# Changes to an antibody Fv against CowN

The starting design is an antibody Fv modelled against the C-terminal region of CowN, the N₂-fixation sustaining protein of *Dechloromonas aromatica*. All structures and binding outcomes here are computed, not measured.

Target: MPQDCACRKTDRYVSFQDIDCTGNARRLMEHLDRQLSIPGRSTAFWEYFAKKRAGSAAAKPDDLFLIHSNINQFREFFEQWNDSDALSLLLQIEEECC

Starting design: VH: QVQLQESGPGLVKPSETLSLTCTVSGFTISSHASHWVRQAPGKGLEWLGVIKKSGRISYNTPFTSRLTISVDTSKNQFSLKLSSVTAADTAVYYCARGKQLALDHWGQGTLVTVSS VL: EIVLTQSPDFQSVTPKEKVTITCRASQSVFKNLHWYQQKPDQSPKLLIKHASTLVSGIPSRFSGSGSGTDFTLTINSLEAEDAATYYCQQSLQSLRTFGQGTKLEIK

In silico complex, binder last:
Amino acid sequence: MPQDCACRKTDRYVSFQDIDCTGNARRLMEHLDRQLSIPGRSTAFWEYFAKKRAGSAAAKPDDLFLIHSNINQFREFFEQWNDSDALSLLLQIEEECC
Amino acid sequence: QVQLQESGPGLVKPSETLSLTCTVSGFTISSHASHWVRQAPGKGLEWLGVIKKSGRISYNTPFTSRLTISVDTSKNQFSLKLSSVTAADTAVYYCARGKQLALDHWGQGTLVTVSS
Amino acid sequence: EIVLTQSPDFQSVTPKEKVTITCRASQSVFKNLHWYQQKPDQSPKLLIKHASTLVSGIPSRFSGSGSGTDFTLTINSLEAEDAATYYCQQSLQSLRTFGQGTKLEIK
């Protein structure tokens, strides 16, 4: 179970000093979508993930939350498919965003 | 101005714990990743670990059993503890700020000597 | 672990000449490679981030190039104050590694 973020919740969405956490999360999801569009790369987990990401109108989780909640799955996936740009972006999100 | 400053004892006895604090100013420590790096006399740079904005920590592999990195956001400080030190741990210790995965600002460094 | 090997270990150079330092990674790091300068008795200073991006305030005589496994730091017209040790560092993984360093001295 992931530990609570050391940042306060209000800090999760604030861009500090040229750090674009919302934009980086969107770009990471674009990498994911591109990889998943290739036949044979989606799994039952990623189909379930897509449903979580869609959510409901009142409870749609944001991309940054979804990335942090599933960081190991993202890393294993991008390692499996050698997406080095996505791995670098994932590490930047992990280190600089909450 | 972004500044980082290391502080702590310059002399530590073998088998004891080396303890250092980095005090930062010009930014809030919780807004960036924070790193420790060391350099033995006459040698190259050795990365020790990072505490991420999330509070998660990664350590360099040889140090996973001996190294603890922590942060105190109320004091704008982060710290290093290295247990069971030997002469091989004698080095200048640097703290550094992470930004876009590079180390964009460094402290001045503090020499820690491990000696009887 | 990603090993970074710099070449040369040491170089004695003449002012105003062009200097080239290389860094080779044991596996592709794409553009996740940064260069630092450390003058004697000083802290390292970031020069180049992400292989080729010059950091604000660094003189334009410094440049970086490369991607994947082979990277180059170039000093186009060496100045006396450039006598220092230069390090490459990868950030593809959480576990960072540095090259062993390249020491430049002025003739």

Numbering runs sequentially along each chain. Antibody residues are marked heavy or light, and all others belong to the target.

Heavy Leu101 rests on Leu91 and Gln92 in the target's last helix. Around it, heavy Lys52, heavy Lys99 and light Arg96 form salt bridges with Glu94, Asp18 and Glu95, respectively. Each round alters the parent, the best design so far.

## Round 1: heavy serine 31 to phenylalanine, heavy lysine 52 to histidine, light phenylalanine 30 to threonine

Heavy Ser31 touches Phe16, heavy Lys52 lies against Glu94 and Glu95, and light Phe30 meets Ser84. By the model, the variant is less likely to bind. It has no reliable pose, so loss of the lysine's salt bridge is only a possible cause.

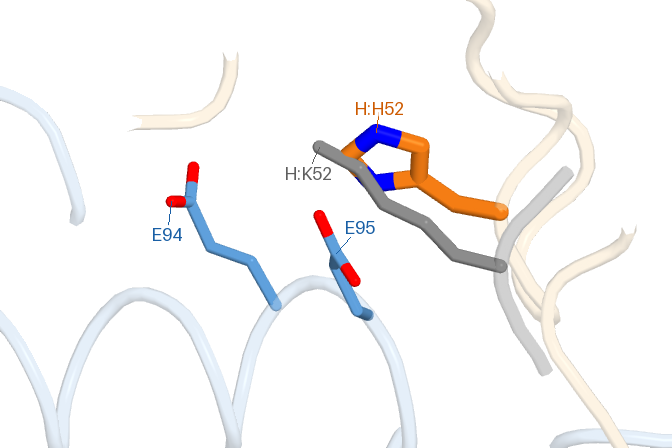
Heavy lysine 52 (old side chain, gray) to histidine (new, orange), with target Glu94 and Glu95 (blue). In every panel, a dashed line is a polar contact in that particular model; only those that persist from model to model count as bonds in the text.

## Round 2: heavy lysine 53 to methionine

Heavy Lys53 contacts Cys7 and Glu96 through Cys98, and shares a backbone hydrogen bond with Glu95. Predicted binding is about unchanged, and the parent stays. The pose shifts, but methionine keeps that bond and similar packing, suggesting the charge is dispensable.

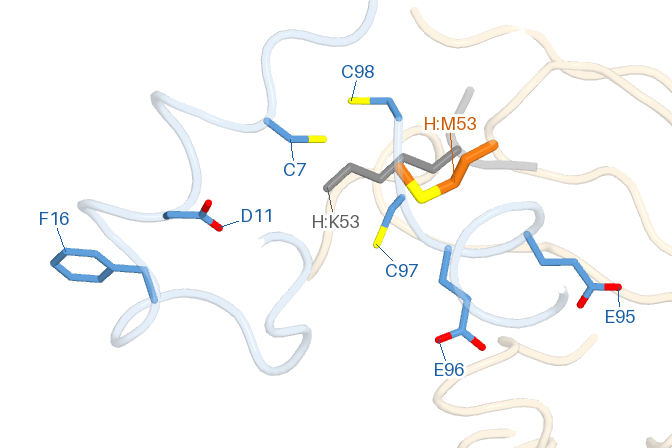
Heavy lysine 53 to methionine, with Cys7 and Glu95 through Cys98.

## Round 3: light leucine 92 to tyrosine

Light Leu92 only grazes Ser84 and Leu91. The model finds the variant more likely to bind, and it becomes the parent. Tyrosine hydrogen-bonds to Glu79, which light Phe30 now also touches. Its longer reach and hydroxyl probably engage an acid that leucine cannot.

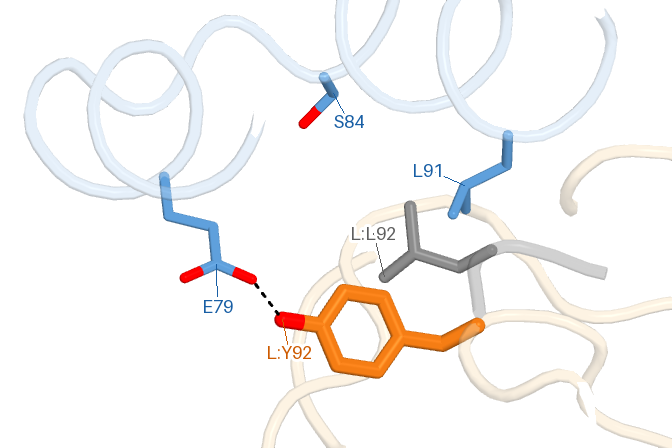
Light leucine 92 to tyrosine, with Glu79, Ser84 and Leu91.

## Round 4: heavy valine 50 to arginine

Heavy Val50 scarcely reaches Glu95. Binding is about as likely in the model, so valine stays. Arginine forms a salt bridge with Glu95, but heavy Lys52 loses Glu94 and heavy Lys53 loses its backbone bond, which may cancel the gain.

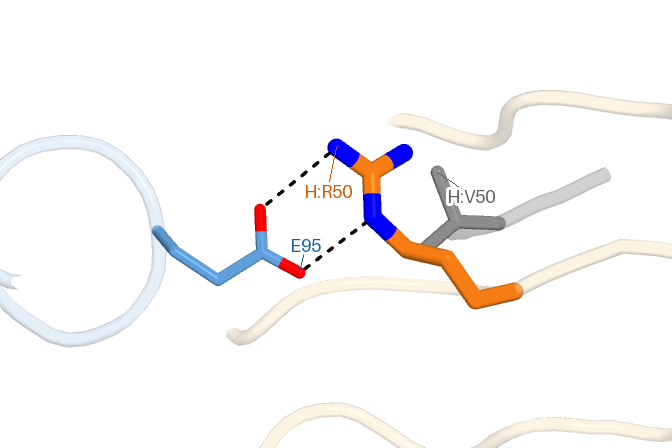
Heavy valine 50 to arginine, with Glu95.

## Round 5: heavy valine 50 to lysine, light lysine 31 to glutamine, light arginine 96 to lysine

Heavy Val50 brushes Glu95, light Arg96 pairs with it, and light Lys31 touches Ser84. This combination is predicted to be less likely to bind. Light Gln31 hydrogen-bonds to Asp85 and Ser88, and heavy Lys50 takes over the Glu95 bridge. Losing the Glu94 bridge and heavy Lys53's backbone bond may outweigh these gains.

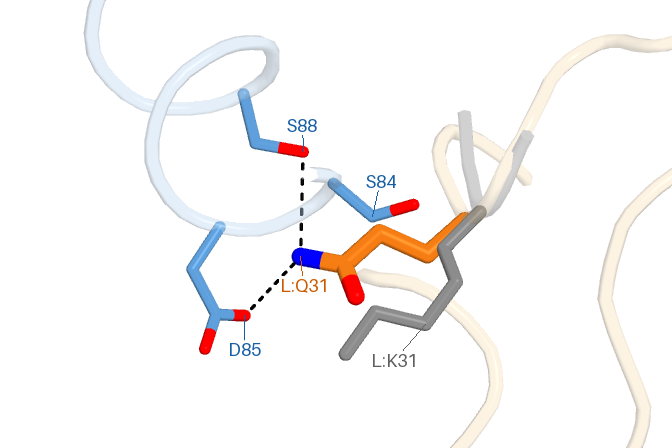
Light lysine 31 to glutamine, with Ser84, Asp85 and Ser88.

## Round 6: light tyrosine 92 to methionine

Light Tyr92 hydrogen-bonds to Glu79. Replacing it makes binding less likely, by the model. Methionine settles against Leu87 but offers Glu79 no donor, supporting a role for the hydroxyl.

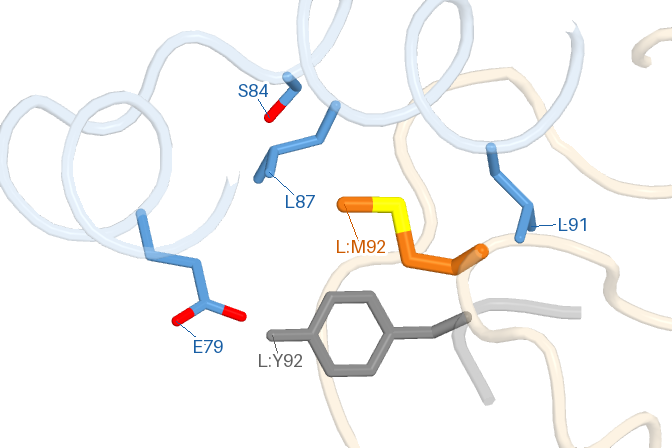
Light tyrosine 92 to methionine, with Glu79, Leu87 and Leu91.

## Round 7: heavy valine 50 to histidine

Heavy Val50 sits at the edge of Glu95. The model sees little difference, and the parent stands. Histidine hardly touches Glu95 either, which probably explains the tie.

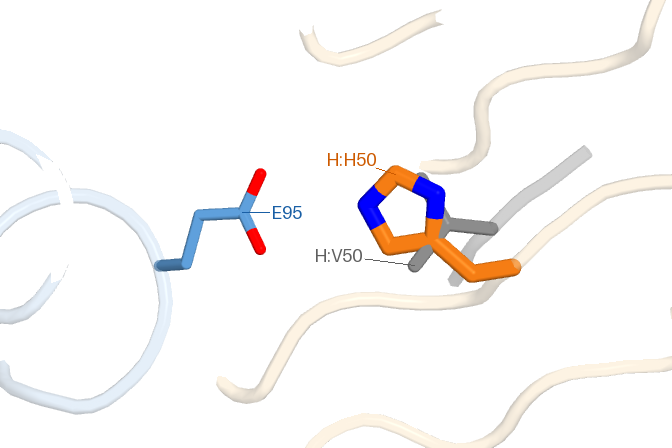
Heavy valine 50 to histidine, with Glu95.

## Round 8: heavy serine 31 to methionine, light tyrosine 92 to asparagine

Heavy Ser31 grazes Ile19, while light Tyr92 bonds to Glu79. The model rates this pair far less likely to bind. Methionine reaches Asp11, but asparagine loses Glu79 and only brushes Leu91. It is probably too short, though either change could contribute.

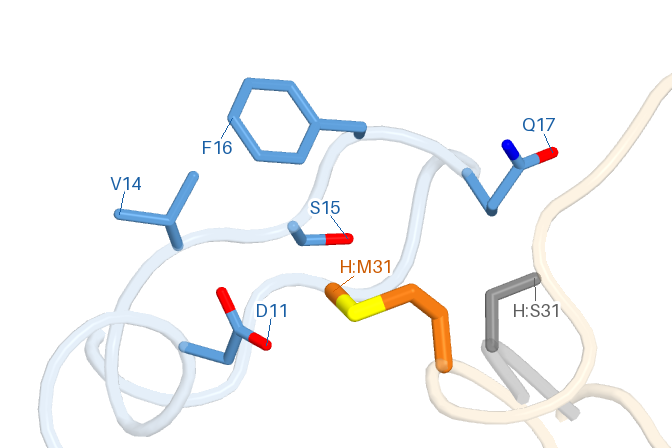
Heavy serine 31 to methionine, with Asp11 and Val14 through Gln17.

## Round 9: heavy leucine 101 to arginine

Heavy Leu101 lies against Leu91, Gln92 and Glu95, its backbone bonded to Glu96. Binding becomes far less likely in the model, and no dependable pose emerges. Despite the acids nearby, this spot appears to need compact nonpolar packing.

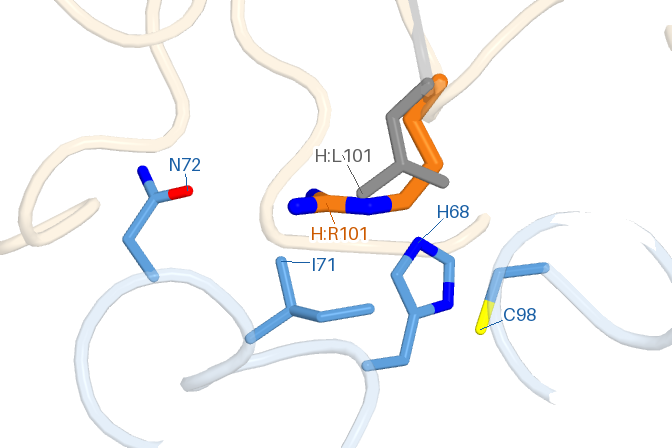
Heavy leucine 101 to arginine, with the parent overlaid on the new pose, showing His68, Ile71 and Asn72.

## Round 10: heavy glutamine 100 to arginine

Heavy Gln100 rests on Gln92 and bonds through its backbone to Glu96. The variant is far less likely to bind, by the model. In a different pose, arginine pairs with Glu94 but lies close to Arg75. Charge repulsion and the rearranged interface plausibly cost more than the bridge provides.

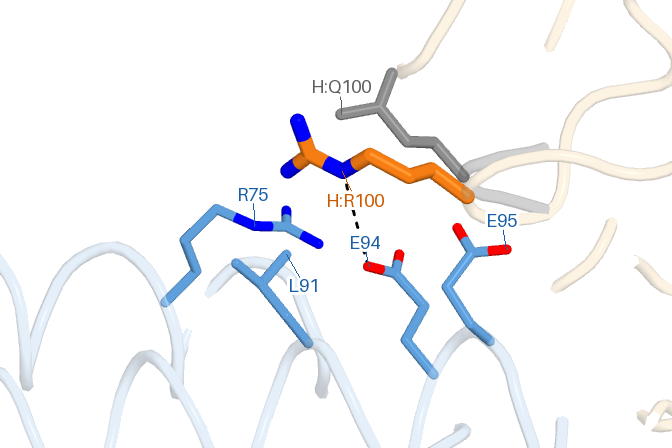
Heavy glutamine 100 to arginine, with the parent overlaid on the new pose, showing Arg75, Glu94 and Glu95.

## Round 11: heavy leucine 101 to tyrosine, light tyrosine 92 to glutamine

Heavy Leu101 covers Leu91, Gln92 and Glu95, and light Tyr92 bonds to Glu79. Together the changes leave the design far less likely to bind, in the model. No pose is trustworthy enough to explain this, though disturbing two anchors at once is a plausible cause.

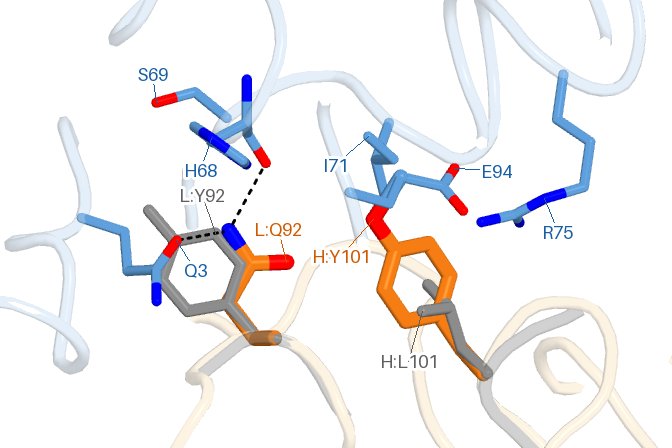
Heavy leucine 101 to tyrosine and light tyrosine 92 to glutamine, with the parent overlaid on the new pose, showing His68, Arg75 and Glu94.

## Round 12: light histidine 50 to threonine, light serine 94 to arginine

Light His50 hydrogen-bonds to Ser88, and light Ser94 skims Glu94 and Glu95. The predicted chance of binding falls. Threonine loses the Ser88 bond, and arginine gains a Glu94 bridge as heavy Lys52 loses its own. The new charge seems merely to replace an existing one.

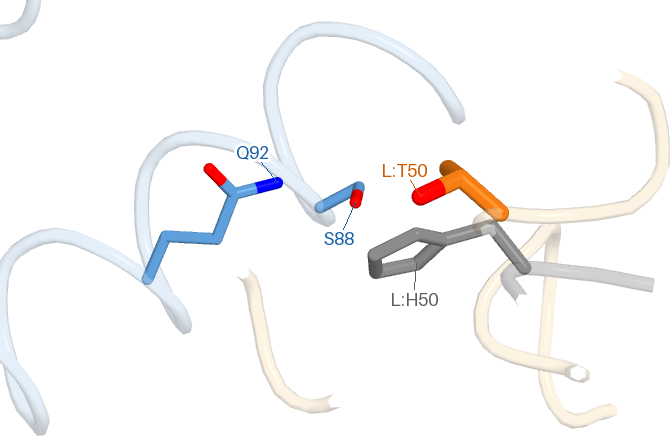
Light histidine 50 to threonine, with Ser88 and Gln92.

## Round 13: heavy histidine 32 to tyrosine, heavy lysine 52 to arginine, heavy lysine 53 to phenylalanine

Heavy His32 touches Ile19, heavy Lys52 pairs with Glu94, and heavy Lys53 contacts Glu95, Glu96 and Cys98. By the model, binding is probably less likely, and the parent remains. Tyrosine bonds to Asp18, arginine pairs with Glu95, and phenylalanine reaches Thr10 and Arg12. These may not repay the lost Glu94 bridge and the lost backbone bonds at heavy positions 53 and 101.

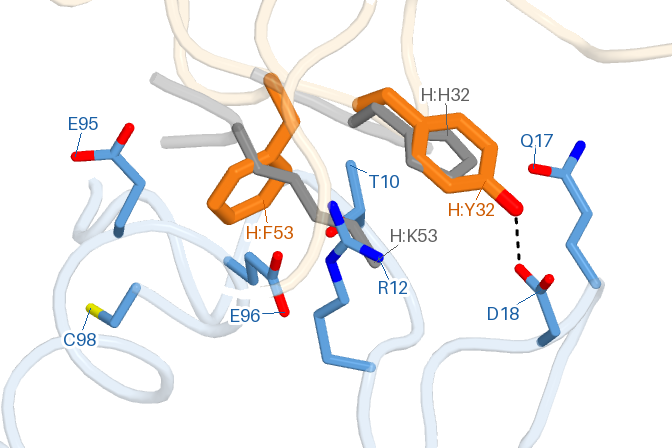
Heavy lysine 53 to phenylalanine and heavy histidine 32 to tyrosine, with Thr10, Arg12, Asp18 and Glu96.

## Round 14: heavy lysine 53 to phenylalanine, heavy glycine 55 to glutamate, light asparagine 32 to valine

Heavy Lys53 contacts Glu95, Glu96 and Cys98, heavy Gly55 has no stable partner, and light Asn32 grazes Ser88 and Leu91. This design is more likely to bind, by the model, and all three changes carry forward.

Phenylalanine keeps the Glu95 backbone bond, and valine rests on Ser88. Glutamate makes no lasting contact, but its neighbours heavy Ser54 and heavy Arg56 gain bonds to the target's backbone. A better-seated loop may contribute, although no single change can be credited.

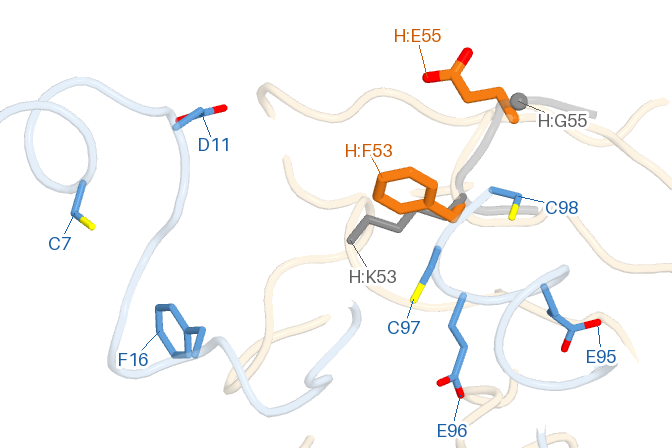
Heavy lysine 53 to phenylalanine and heavy glycine 55 to glutamate, with Glu95 through Cys98.

## Round 15: heavy glutamate 55 to glycine, light phenylalanine 30 to tyrosine

Heavy Glu55 has no regular target partner, and light Phe30 lies on Glu79 and Leu87. The model judges the variant less likely to bind. Tyrosine keeps both contacts and adds Ser84, but the heavy loop loses its Glu94 bridge and hydrogen bonds to the target's backbone. Flexible glycine may loosen that loop.

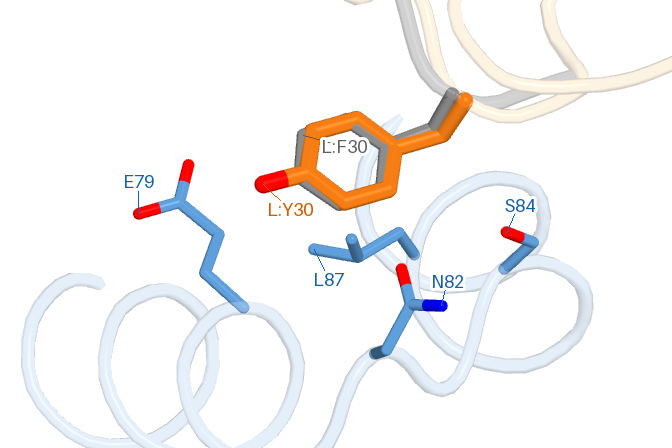
Light phenylalanine 30 to tyrosine, with Glu79, Ser84 and Leu87.

## Round 16: heavy phenylalanine 53 to valine, light phenylalanine 30 to tyrosine

Heavy Phe53 touches Glu96 and Cys97 and bonds to Glu95's backbone, while light Phe30 meets Glu79 and Leu87. Binding is predicted to be more likely, making this the parent.

Valine retains the backbone bond and tyrosine the ring's contacts. Heavy Leu101 regains its bond to Glu96, and light His50 its bond to Ser88. The smaller, branched valine may help the interface settle. Since light Tyr30 also appears in round 15, its own effect remains unclear.

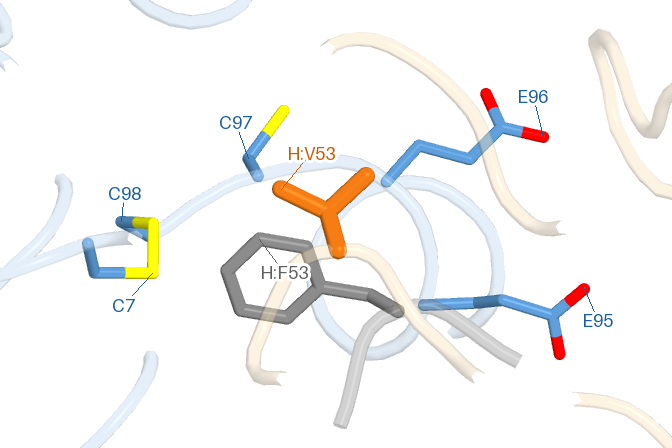
Heavy phenylalanine 53 to valine, with Glu95, Glu96 and Cys97.

## Round 17: heavy serine 31 to tryptophan, heavy arginine 97 to tyrosine, light tyrosine 30 to histidine

Heavy Ser31 skims Ile19 and Glu96, heavy Arg97 pairs with Asp18, and light Tyr30 covers Glu79 and Leu87. The result is less likely to bind, according to the model. Tryptophan reaches Gln17 and histidine bonds to Asn82 and Ser84, but heavy Tyr97 finds no partner. The lost bridges from heavy Arg97 to Asp18 and heavy Arg56 to Glu94 may be responsible.

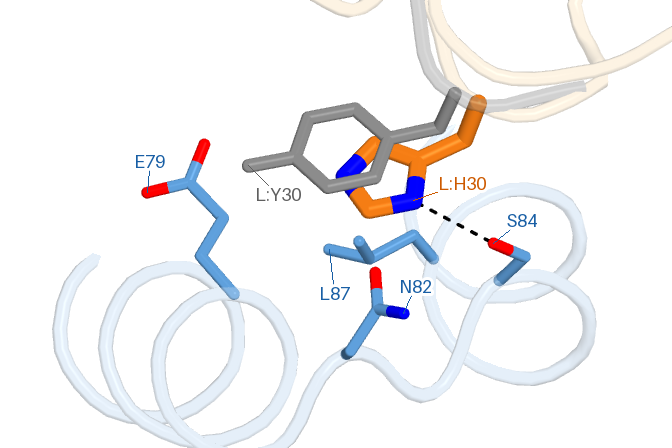
Light tyrosine 30 to histidine, with Glu79, Asn82, Ser84 and Leu87.

## Round 18: heavy lysine 99 to tyrosine

Heavy Lys99 forms a salt bridge with Asp18. Modelled binding stays about level, so lysine is retained. Tyrosine hydrogen-bonds to Asp18 and touches Ile19, perhaps offsetting the loss of both this bridge and that of heavy Arg97.

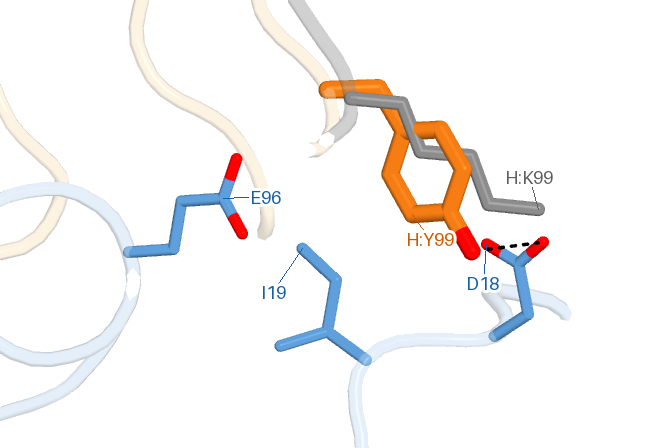
Heavy lysine 99 to tyrosine, with Asp18 and Ile19.

## The final design

The best design comes from round 16: VH: QVQLQESGPGLVKPSETLSLTCTVSGFTISSHASHWVRQAPGKGLEWLGVIKVSERISYNTPFTSRLTISVDTSKNQFSLKLSSVTAADTAVYYCARGKQLALDHWGQGTLVTVSS VL: EIVLTQSPDFQSVTPKEKVTITCRASQSVYKVLHWYQQKPDQSPKLLIKHASTLVSGIPSRFSGSGSGTDFTLTINSLEAEDAATYYCQQSYQSLRTFGQGTKLEIK

It carries heavy lysine 53 to valine, heavy glycine 55 to glutamate, light phenylalanine 30 to tyrosine, light asparagine 32 to valine and light leucine 92 to tyrosine. The model places it confidently and finds it far more likely to bind than the starting design.

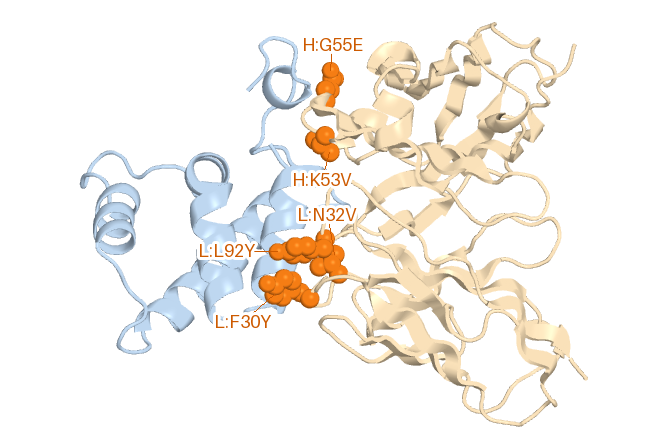
The final complex, with the target pale blue, the antibody pale orange and changed side chains as orange spheres.

## What CowN wants from a binder

The predictions favor close packing along the last helix, with leucine at heavy 101 and glutamine at heavy 100. Tyrosine at light 92, which reaches Glu79 while covering Leu87 and Leu91, is the only gain isolated by a single change.

Around this core, they favor positive partners for the acids: heavy Lys52 and heavy Arg56 for Glu94, light Arg96 for Glu95, and heavy Arg97 and heavy Lys99 for Asp18, although tyrosine serves about equally at heavy 99. Heavy 53 bonds through its backbone and needs no charge. Valine there, heavy Glu55, light Val32 and light Tyr30 are supported only in combinations.

The predictions argue against arginine at heavy 100 or 101 and against replacing light Tyr92. They also show no benefit from adding a salt bridge at the expense of an existing one.